The target is a MobA-like NTP transferase domain-containing protein.

Target sequence: MIIIMAGGKSSRMGREKPVLKIAGKEMLLWVYEQAEAVGEVLVALSRHTPRTRELCLREGIEFVDTPGRGYVKDVQWLLREFGPFISLSSDIPFVKSSDIYSLLKEFDGKVSLTGVLPLEVVPKDLTPYSYMGYAIVGINGVAKEGEKFFVFSNPLLALNVNTPRELELAKRVAEIIRVRGIR

Starting nanobody, numbered sequentially: QWQLVESGGGLVQAGGSLRLSCTASGRDSSLFLMGWYRQTAGNEREWVAYIFSNGDTYYADSVKGRFTISRDNAKNTVYLQMNSLKPEDTAVYYCAARPKRGRTGPSRSGFISWGQGTPVTVSS

The predicted pose of the binder on its target:
Amino acid sequence: MIIIMAGGKSSRMGREKPVLKIAGKEMLLWVYEQAEAVGEVLVALSRHTPRTRELCLREGIEFVDTPGRGYVKDVQWLLREFGPFISLSSDIPFVKSSDIYSLLKEFDGKVSLTGVLPLEVVPKDLTPYSYMGYAIVGINGVAKEGEKFFVFSNPLLALNVNTPRELELAKRVAEIIRVRGIR
Amino acid sequence: QWQLVESGGGLVQAGGSLRLSCTASGRDSSLFLMGWYRQTAGNEREWVAYIFSNGDTYYADSVKGRFTISRDNAKNTVYLQMNSLKPEDTAVYYCAARPKRGRTGPSRSGFISWGQGTPVTVSS
Repeated sequence: MIIIMAGGKSSRMGREKPVLKIAGKEMLLWVYEQAEAVGEVLVALSRHTPRTRELCLREGIEFVDTPGRGYVKDVQWLLREFGPFISLSSDIPFVKSSDIYSLLKEFDGKVSLTGVLPLEVVPKDLTPYSYMGYAIVGINGVAKEGEKFFVFSNPLLALNVNTPRELELAKRVAEIIRVRGIR
Repeated sequence: QWQLVESGGGLVQAGGSLRLSCTASGRDSSLFLMGWYRQTAGNEREWVAYIFSNGDTYYADSVKGRFTISRDNAKNTVYLQMNSLKPEDTAVYYCAARPKRGRTGPSRSGFISWGQGTPVTVSS
């Protein structure tokens, strides 16, 4: 099971991030379309995300409402309700189905996997959250115990859309992908 | 072959009730998001209600508190109980099914399977 984490407060953007449009398509749909090619998908929403709920209803996308108590508590709640799962951030519009599948193949449901990207491949004008020489990317295996890194190779995973500047960059990247047929 | 067949439409006075049925064949509908849509003349189809594969239900604001979606897994059938009907509920009602996995086409706005529709007319 893949769960797209879309229930967070959007304090940095002032708006619900999953419904922001990139090249005419909501950011959630960029992520969801790649995920549904891999496996069963559920969207995690909360009381903070009424606009994202409206989008899911319009598009016929299954969702679950979380307690809305922050990312860590909501992930723990989902783990109790559904067991181990692949978590996917809603703010990584250039995730590919192959990225998700590569982690899924290694995920045994027993040891958590934290998706990372080496900082040296991150574009210089991006500032992702980082730890120990890695950018933390929004693709994880969630399990009860343990943690190890899973290293991705797609540098576009470093583009997390958290600011208006990152949104404009995402729009430029989406146009390049559309024109060049990169998918 | 997966098929959806709607029934139960008809003419009813405002304030009345109808129960629509959607019977599936070929596949187990309990494994799908099942929904009802409606279409008025000159407009696009609009969603009315969903029943998710886990049994959770959701409604359009225009029908909340008046309509109830349910399923009978033994009959492979989804129902829409429509109470306190209003003239603005007049439409052709469509059952739709969406699989939880795997779309190969470019359009996500279309459900993979639609029924033929059942007309509902609410007279004032």

All structures and effects described here are computed predictions, not experimental measurements.

## Variant 1: positions 52 and 101

The binder receives leucine in place of Phe52, in CDR2, and tyrosine in place of Arg101, in CDR3. The phenylalanine rests against target Glu62 and Phe63, and the arginine against target Gly39.

Predicted affinity falls, and the starting design is kept. No reliable binding mode emerges, so contacts cannot show which change is responsible.

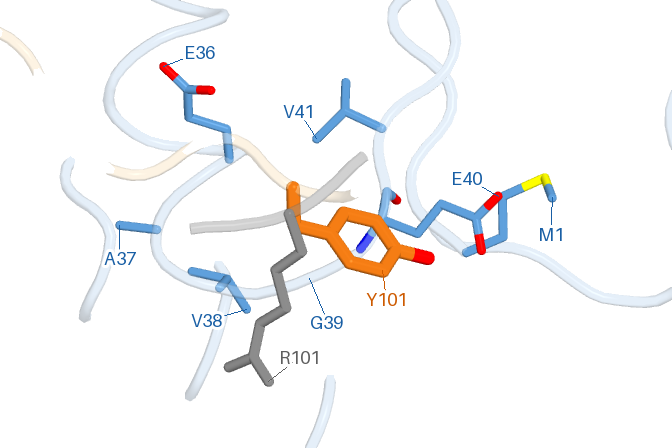
Tyrosine (orange) in place of Arg101 (gray), overlaid on the earlier pose, with target residues including Gly39 and Glu40 in blue. The close-ups each come from a single predicted structure, whose polar contacts are dashed; the text goes by what most predictions agree on, which may be fewer bonds.

## Variant 2: positions 50, 101 and 106

Tyrosine in place of Arg101 now comes with valine in place of Tyr50 (CDR2) and glycine in place of Pro106 (CDR3). Tyr50 touches target Leu57 and Gly60 and hydrogen-bonds to the Leu57 backbone. Arg101 meets target Gly39, while Pro106 has no lasting partner.

The variant is superior by the score and becomes the best design so far. Val50 keeps contact with target Leu57, Tyr101 lies against target Gly39 and Glu40, and Gly106 grazes target Ala37. The binder shifts, and its framework residues Tyr37 and Trp47 gain hydrogen bonds to the target's Leu57 backbone and Glu54, respectively. The smaller valine may let the framework approach, although its effect is not isolated.

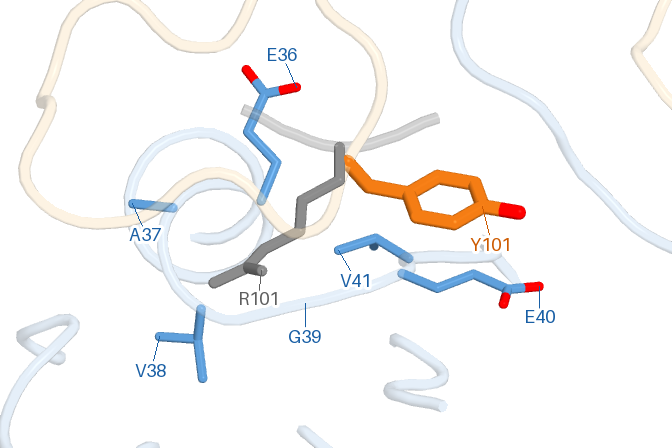
Tyrosine in place of Arg101, with target residues Glu36 through Val41.

## Variant 3: positions 52 and 101

The changes are lysine in place of Phe52, which now contacts target Ile61, Glu62 and Phe63, and lysine in place of Tyr101, which contacts target Gly39 and Glu40.

The pair is predicted to be deleterious and is dropped. Lys52 touches target Phe63 and bonds to its backbone, but Lys101 finds no stable partner. In the shifted pose, binder Ser53 loses its hydrogen bonds to target Glu62, a plausible cost. Despite the acidic surface, neither lysine forms a salt bridge.

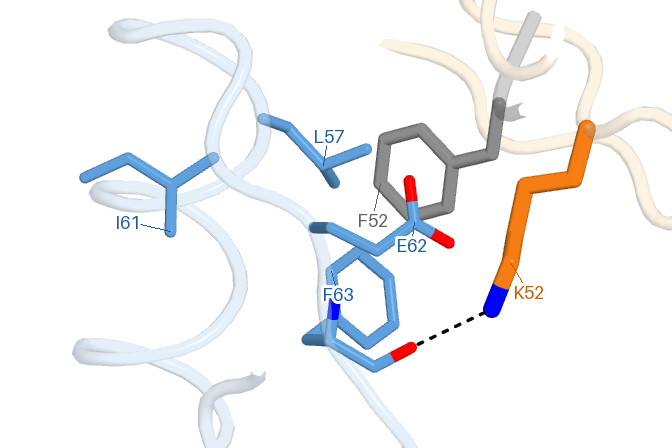
Lysine in place of Phe52, with target Leu57, Ile61, Glu62 and Phe63.

## Variant 4: positions 52 and 102

Next come tyrosine in place of Phe52, which lies along target residues 61 to 63, and threonine in place of Gly102, a CDR3 residue that brushes target Glu36.

Predicted affinity falls sharply, and neither change is kept. The complex cannot be modelled with confidence. The added hydroxyl may fit poorly, or threonine may restrict a loop that needs glycine's flexibility.

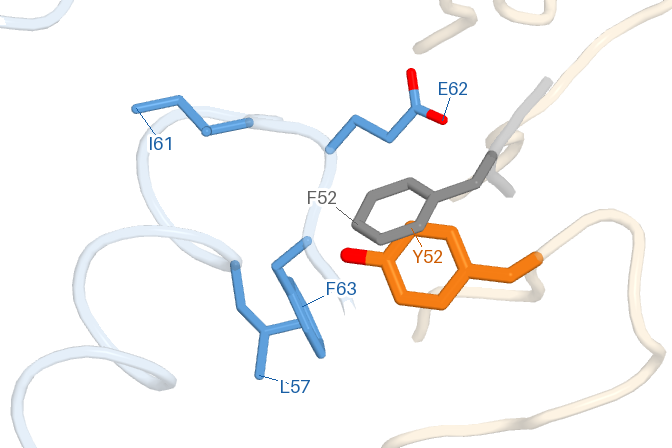
Tyrosine in place of Phe52, with target Leu57 and Ile61 through Phe63.

## Variant 5: positions 52 and 105

This variant has tryptophan in place of both Phe52, next to target residues 61 to 63, and Gly105, which lightly touches target Ala37 from CDR3.

It is far inferior by the score and is set aside. There is no dependable pose to inspect, but the bulky indole could be hard to accommodate at either site.

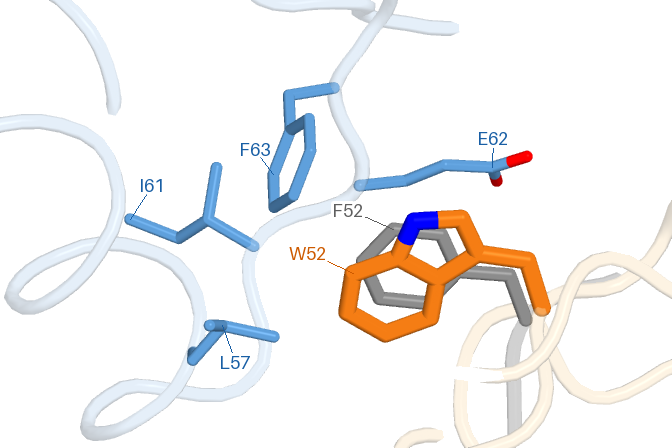
Tryptophan in place of Phe52, with target Leu57 and Ile61 through Phe63.

## Variant 6: positions 52 and 111

Glutamine in place of Phe52 removes the ring lying along target residues 61 to 63. Asparagine in place of Phe111 removes a CDR3 ring with no persistent target contact.

Predicted affinity rises greatly, making this the best design so far. Gln52 touches target Glu62 and Phe63 and hydrogen-bonds to the Phe63 backbone, while Asn111 just reaches target Glu36. Binder Leu33 takes over from Met34 against target Gly60, and binder Arg98 gains contact with target Tyr32. An amide may suit the exposed backbone of the target strand, and losing Phe111 may let CDR3 settle differently. Either could account for the gain.

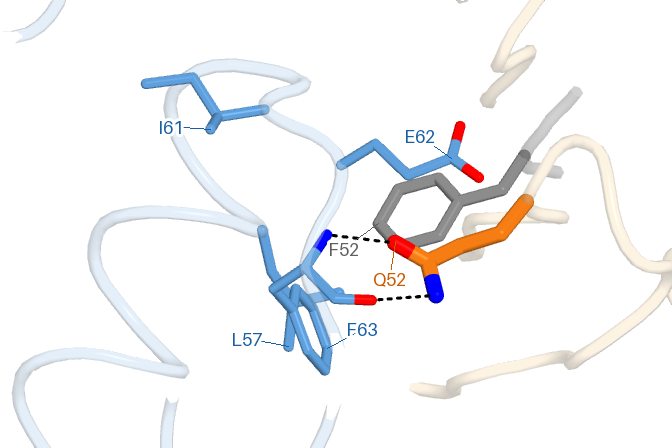
Glutamine in place of Phe52, with target Leu57 and Ile61 through Phe63.

## Variant 7: positions 58 and 112

The binder takes arginine in place of Tyr58 (CDR2), which rests on target Leu57 and Phe63, and proline in place of Ile112 (CDR3), which skims target Glu59 and Gly60.

The combination is predicted to be strongly deleterious and is discarded. No convincing pose results. Arginine may cover the hydrophobic patch less well than a ring, and proline may distort the loop.

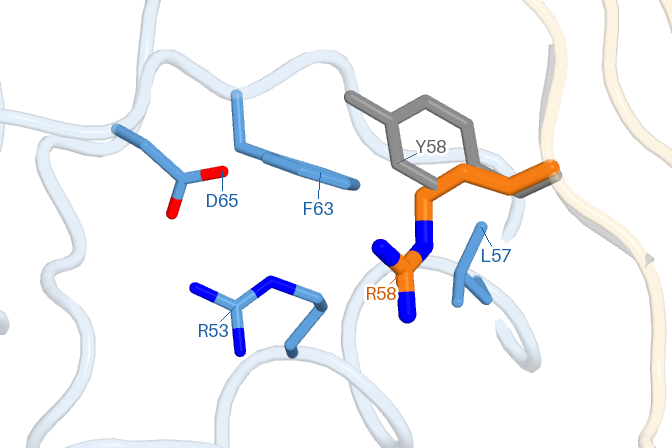
Arginine in place of Tyr58, overlaid on the earlier pose, with target Arg53, Leu57, Phe63 and Asp65.

## Variant 8: positions 52, 101 and 109

Here the changes are lysine in place of Gln52, phenylalanine in place of Tyr101 and glutamine in place of Ser109. Gln52 engages target Glu62 and Phe63. In CDR3, Tyr101 now only grazes target Glu40, and Ser109 brushes target Glu36 and Ala37.

Predicted affinity falls, so variant 6 stands. Phe101 meets target Val38 and Gly39, and Gln109 has no steady partner. Lys52 keeps the bond to the target's Phe63 backbone but leaves Glu62. As in the earlier lysine variant, binder Ser53 loses its backbone bond to Glu62, which may explain part of the decline.

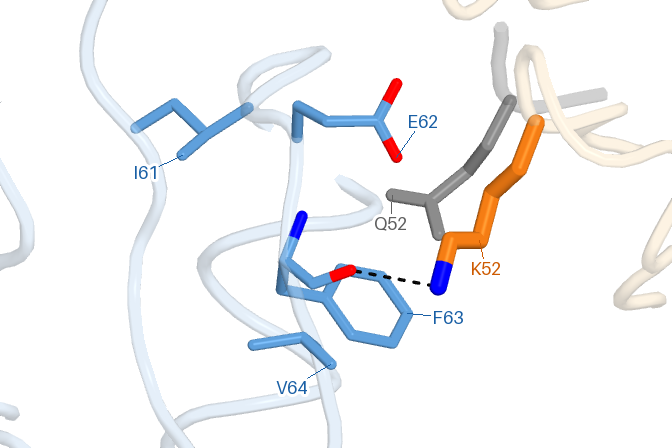
Lysine in place of Gln52, with target Ile61 through Val64.

## Variant 9: positions 52 and 101

Histidine in place of Gln52 alters the contact with target Glu62 and Phe63. Arginine in place of Tyr101, which brushes target Glu40, restores the starting residue.

By the score, the result is far inferior to variant 6. The binder adopts a different pose, with His52 bonded to the backbone of target Phe63 and the Arg101 backbone bonded to target Glu62. A bond to Phe63 is apparently not enough to preserve the favorable arrangement.

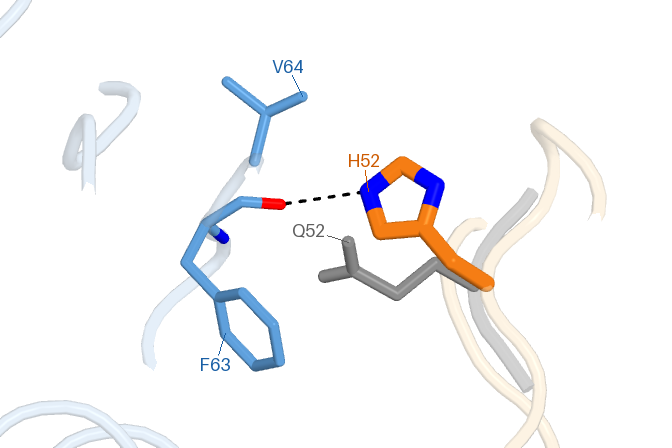
Histidine in place of Gln52, with the earlier binder overlaid on the new pose, and target Phe63 and Val64.

## Variant 10: positions 53 and 102

The binder carries histidine in place of Ser53 (CDR2) and tyrosine in place of Gly102. The serine bonds to target Glu62 through both backbone and side chain, whereas the glycine now has no regular partner.

Predicted affinity falls steeply, and both changes are dropped. His53 still touches and bonds to target Glu62, but the backbone bond disappears, and binder Gln52 no longer packs against target Phe63. Tyr102 gains no lasting contact. A small serine probably lets the backbone approach the carboxylate, though tyrosine may also disturb CDR3.

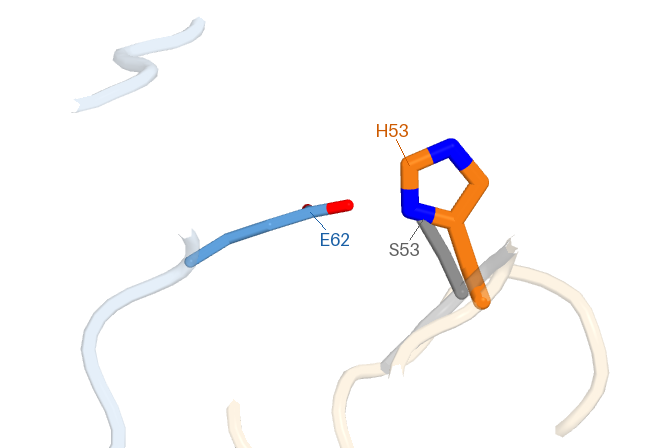
Histidine in place of Ser53, with target Glu62.

## Variant 11: positions 33 and 98

Valine in place of Leu33 (CDR1) accompanies tyrosine in place of Arg98 (CDR3). The leucine contacts target Gly60 and Glu62. The arginine lies against target Tyr32 and Gly60, forms a salt bridge with Glu36 and bonds to the backbone of Glu59 and Gly60.

These changes are predicted to be highly deleterious and are not retained. The binder has no reliable placement. Tyrosine cannot reproduce arginine's charge or spread of hydrogen-bond donors, a likely loss, and the shorter valine may contribute.

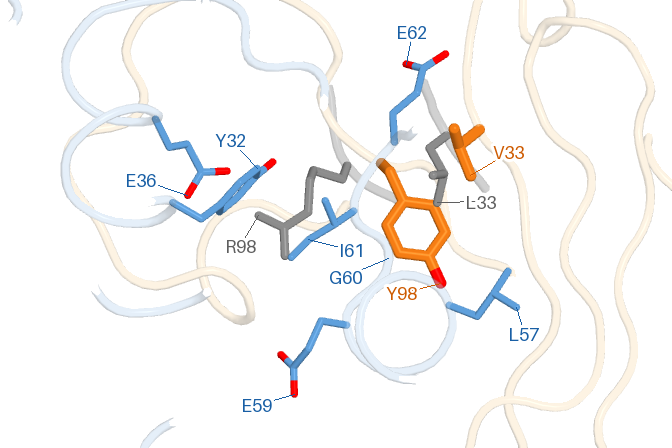
Tyrosine in place of Arg98 and valine in place of Leu33, with target residues including Tyr32, Glu36 and Gly60.

## Variant 12: positions 100 and 110

CDR3 receives tyrosine in place of both Lys100 and Gly110, which make only glancing contact with target Glu40 and Glu36, respectively.

The variant is far inferior by the score to the best design so far, and its pose is uncertain. Such light contacts do not explain the drop, though lost positive charge or crowding within the loop might.

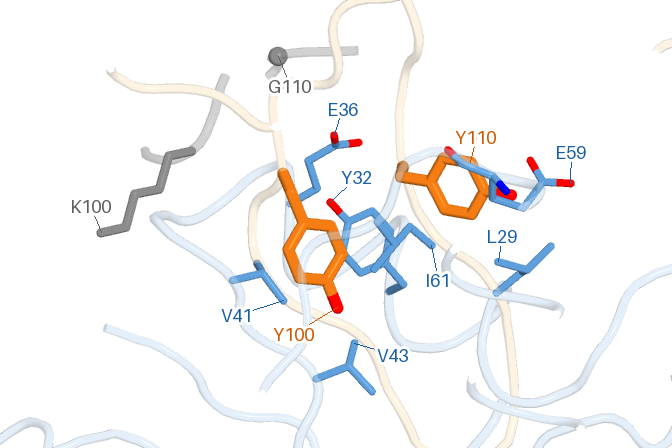
Tyrosine in place of Lys100 and Gly110, overlaid on the earlier pose, with target residues including Tyr32, Glu36 and Val41.

## Variant 13: positions 33, 52 and 110

This variant combines tryptophan in place of Leu33, leucine in place of Gln52 and histidine in place of Gly110. The old residues contact target Gly60 and Glu62, target Glu62 and Phe63, and, faintly, target Glu36, respectively.

Predicted affinity falls far below that of variant 6, and no trustworthy pose is found. Extra bulk at binder position 33 or 110 is a possible cause, but the changes cannot be separated.

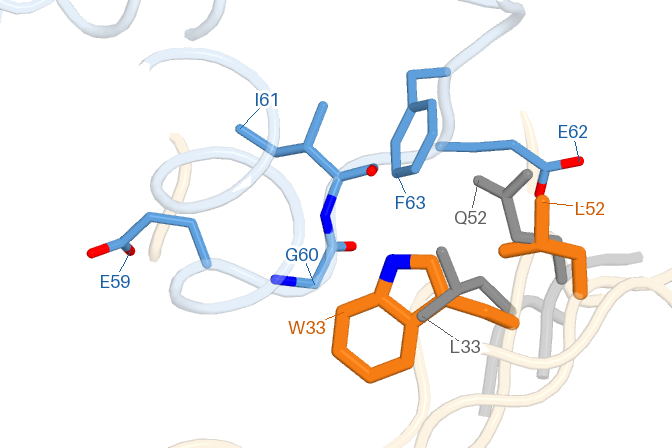
Tryptophan in place of Leu33 and leucine in place of Gln52, overlaid on the earlier pose, with target Glu59 through Phe63.

## Variant 14: positions 58, 98 and 110

The changes are tryptophan in place of Tyr58, histidine in place of Arg98 and tyrosine in place of Gly110. Tyr58 covers target Leu57 and Phe63, Arg98 links target Glu36 with the backbone of Glu59 and Gly60, and Gly110 grazes target Glu36.

The set is predicted to be severely deleterious, leaving variant 6 in place. Without a credible pose the cause is uncertain, but histidine, shorter and mostly uncharged, is unlikely to sustain arginine's network.

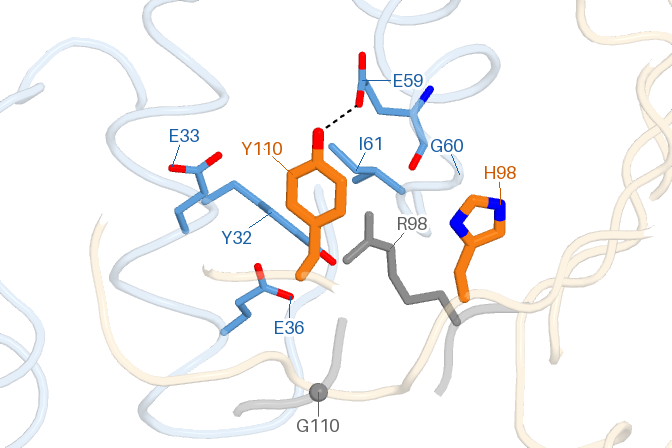
Histidine in place of Arg98 and tyrosine in place of Gly110, with target residues including Tyr32, Glu36 and Glu59.

## Variant 15: positions 52 and 56

CDR2 takes leucine in place of Gln52 and arginine in place of Asp56. The glutamine touches target Glu62 and Phe63 and bonds to the latter's backbone, while the aspartate has no consistent contact.

Predicted affinity rises, and both changes are kept. Leu52 gives up the hydrogen bond but preserves the packing, Arg56 forms a salt bridge with target Asp65, and binder Ile112 settles against target Gly60. The charge reversal plausibly drives the gain, since leucine also appears in inferior variants, but arginine is not tested alone.

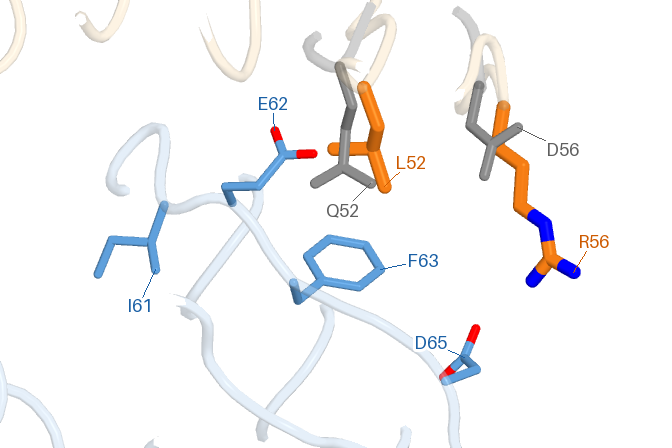
Leucine in place of Gln52 and arginine in place of Asp56, with target Ile61, Glu62, Phe63 and Asp65.

## The resulting design

Variant 15 is the best overall, far superior to the start by the score and with a confidently predicted interface. It carries Val50, Leu52, Arg56, Tyr101, Gly106 and Asn111.

Final sequence: QWQLVESGGGLVQAGGSLRLSCTASGRDSSLFLMGWYRQTAGNEREWVAVILSNGRTYYADSVKGRFTISRDNAKNTVYLQMNSLKPEDTAVYYCAARPKYGRTGGSRSGNISWGQGTPVTVSS

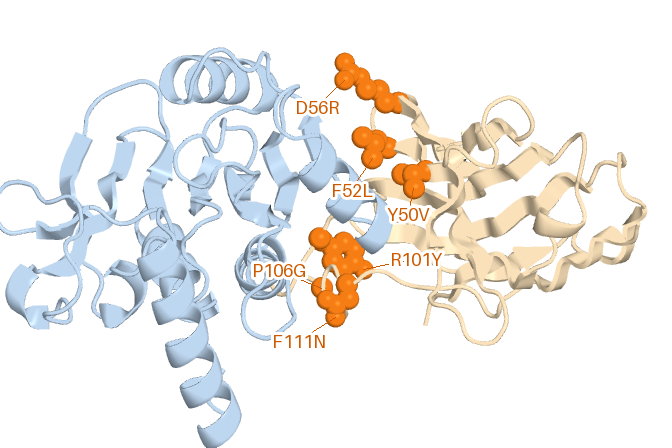
The final complex, with the target pale blue, the binder pale orange and side chains that differ from the start as orange spheres.

The predictions favor a binder that covers target Leu57 and Phe63 with hydrophobic side chains, here Val50, Leu52 and Tyr58, supported by framework Tyr37 and Trp47 against the target helix. Around this patch they favor well-placed partners for the target's acidic residues: arginine at binder position 98 for Glu36 and the nearby backbone, a small serine at 53 for Glu62, and arginine at 56 for Asp65. Medium-sized, uncharged side chains suit the stretch around target Glu62, with leucine at binder position 33 and, depending on the accompanying changes, leucine or glutamine at 52.

The predictions disfavor replacing binder Leu33, Ser53, Tyr58 or Arg98, putting lysine, histidine, tyrosine or tryptophan at 52, and adding bulk at the CDR3 glycines 102, 105 and 110. Because every variant combines changes, each of these preferences remains an inference.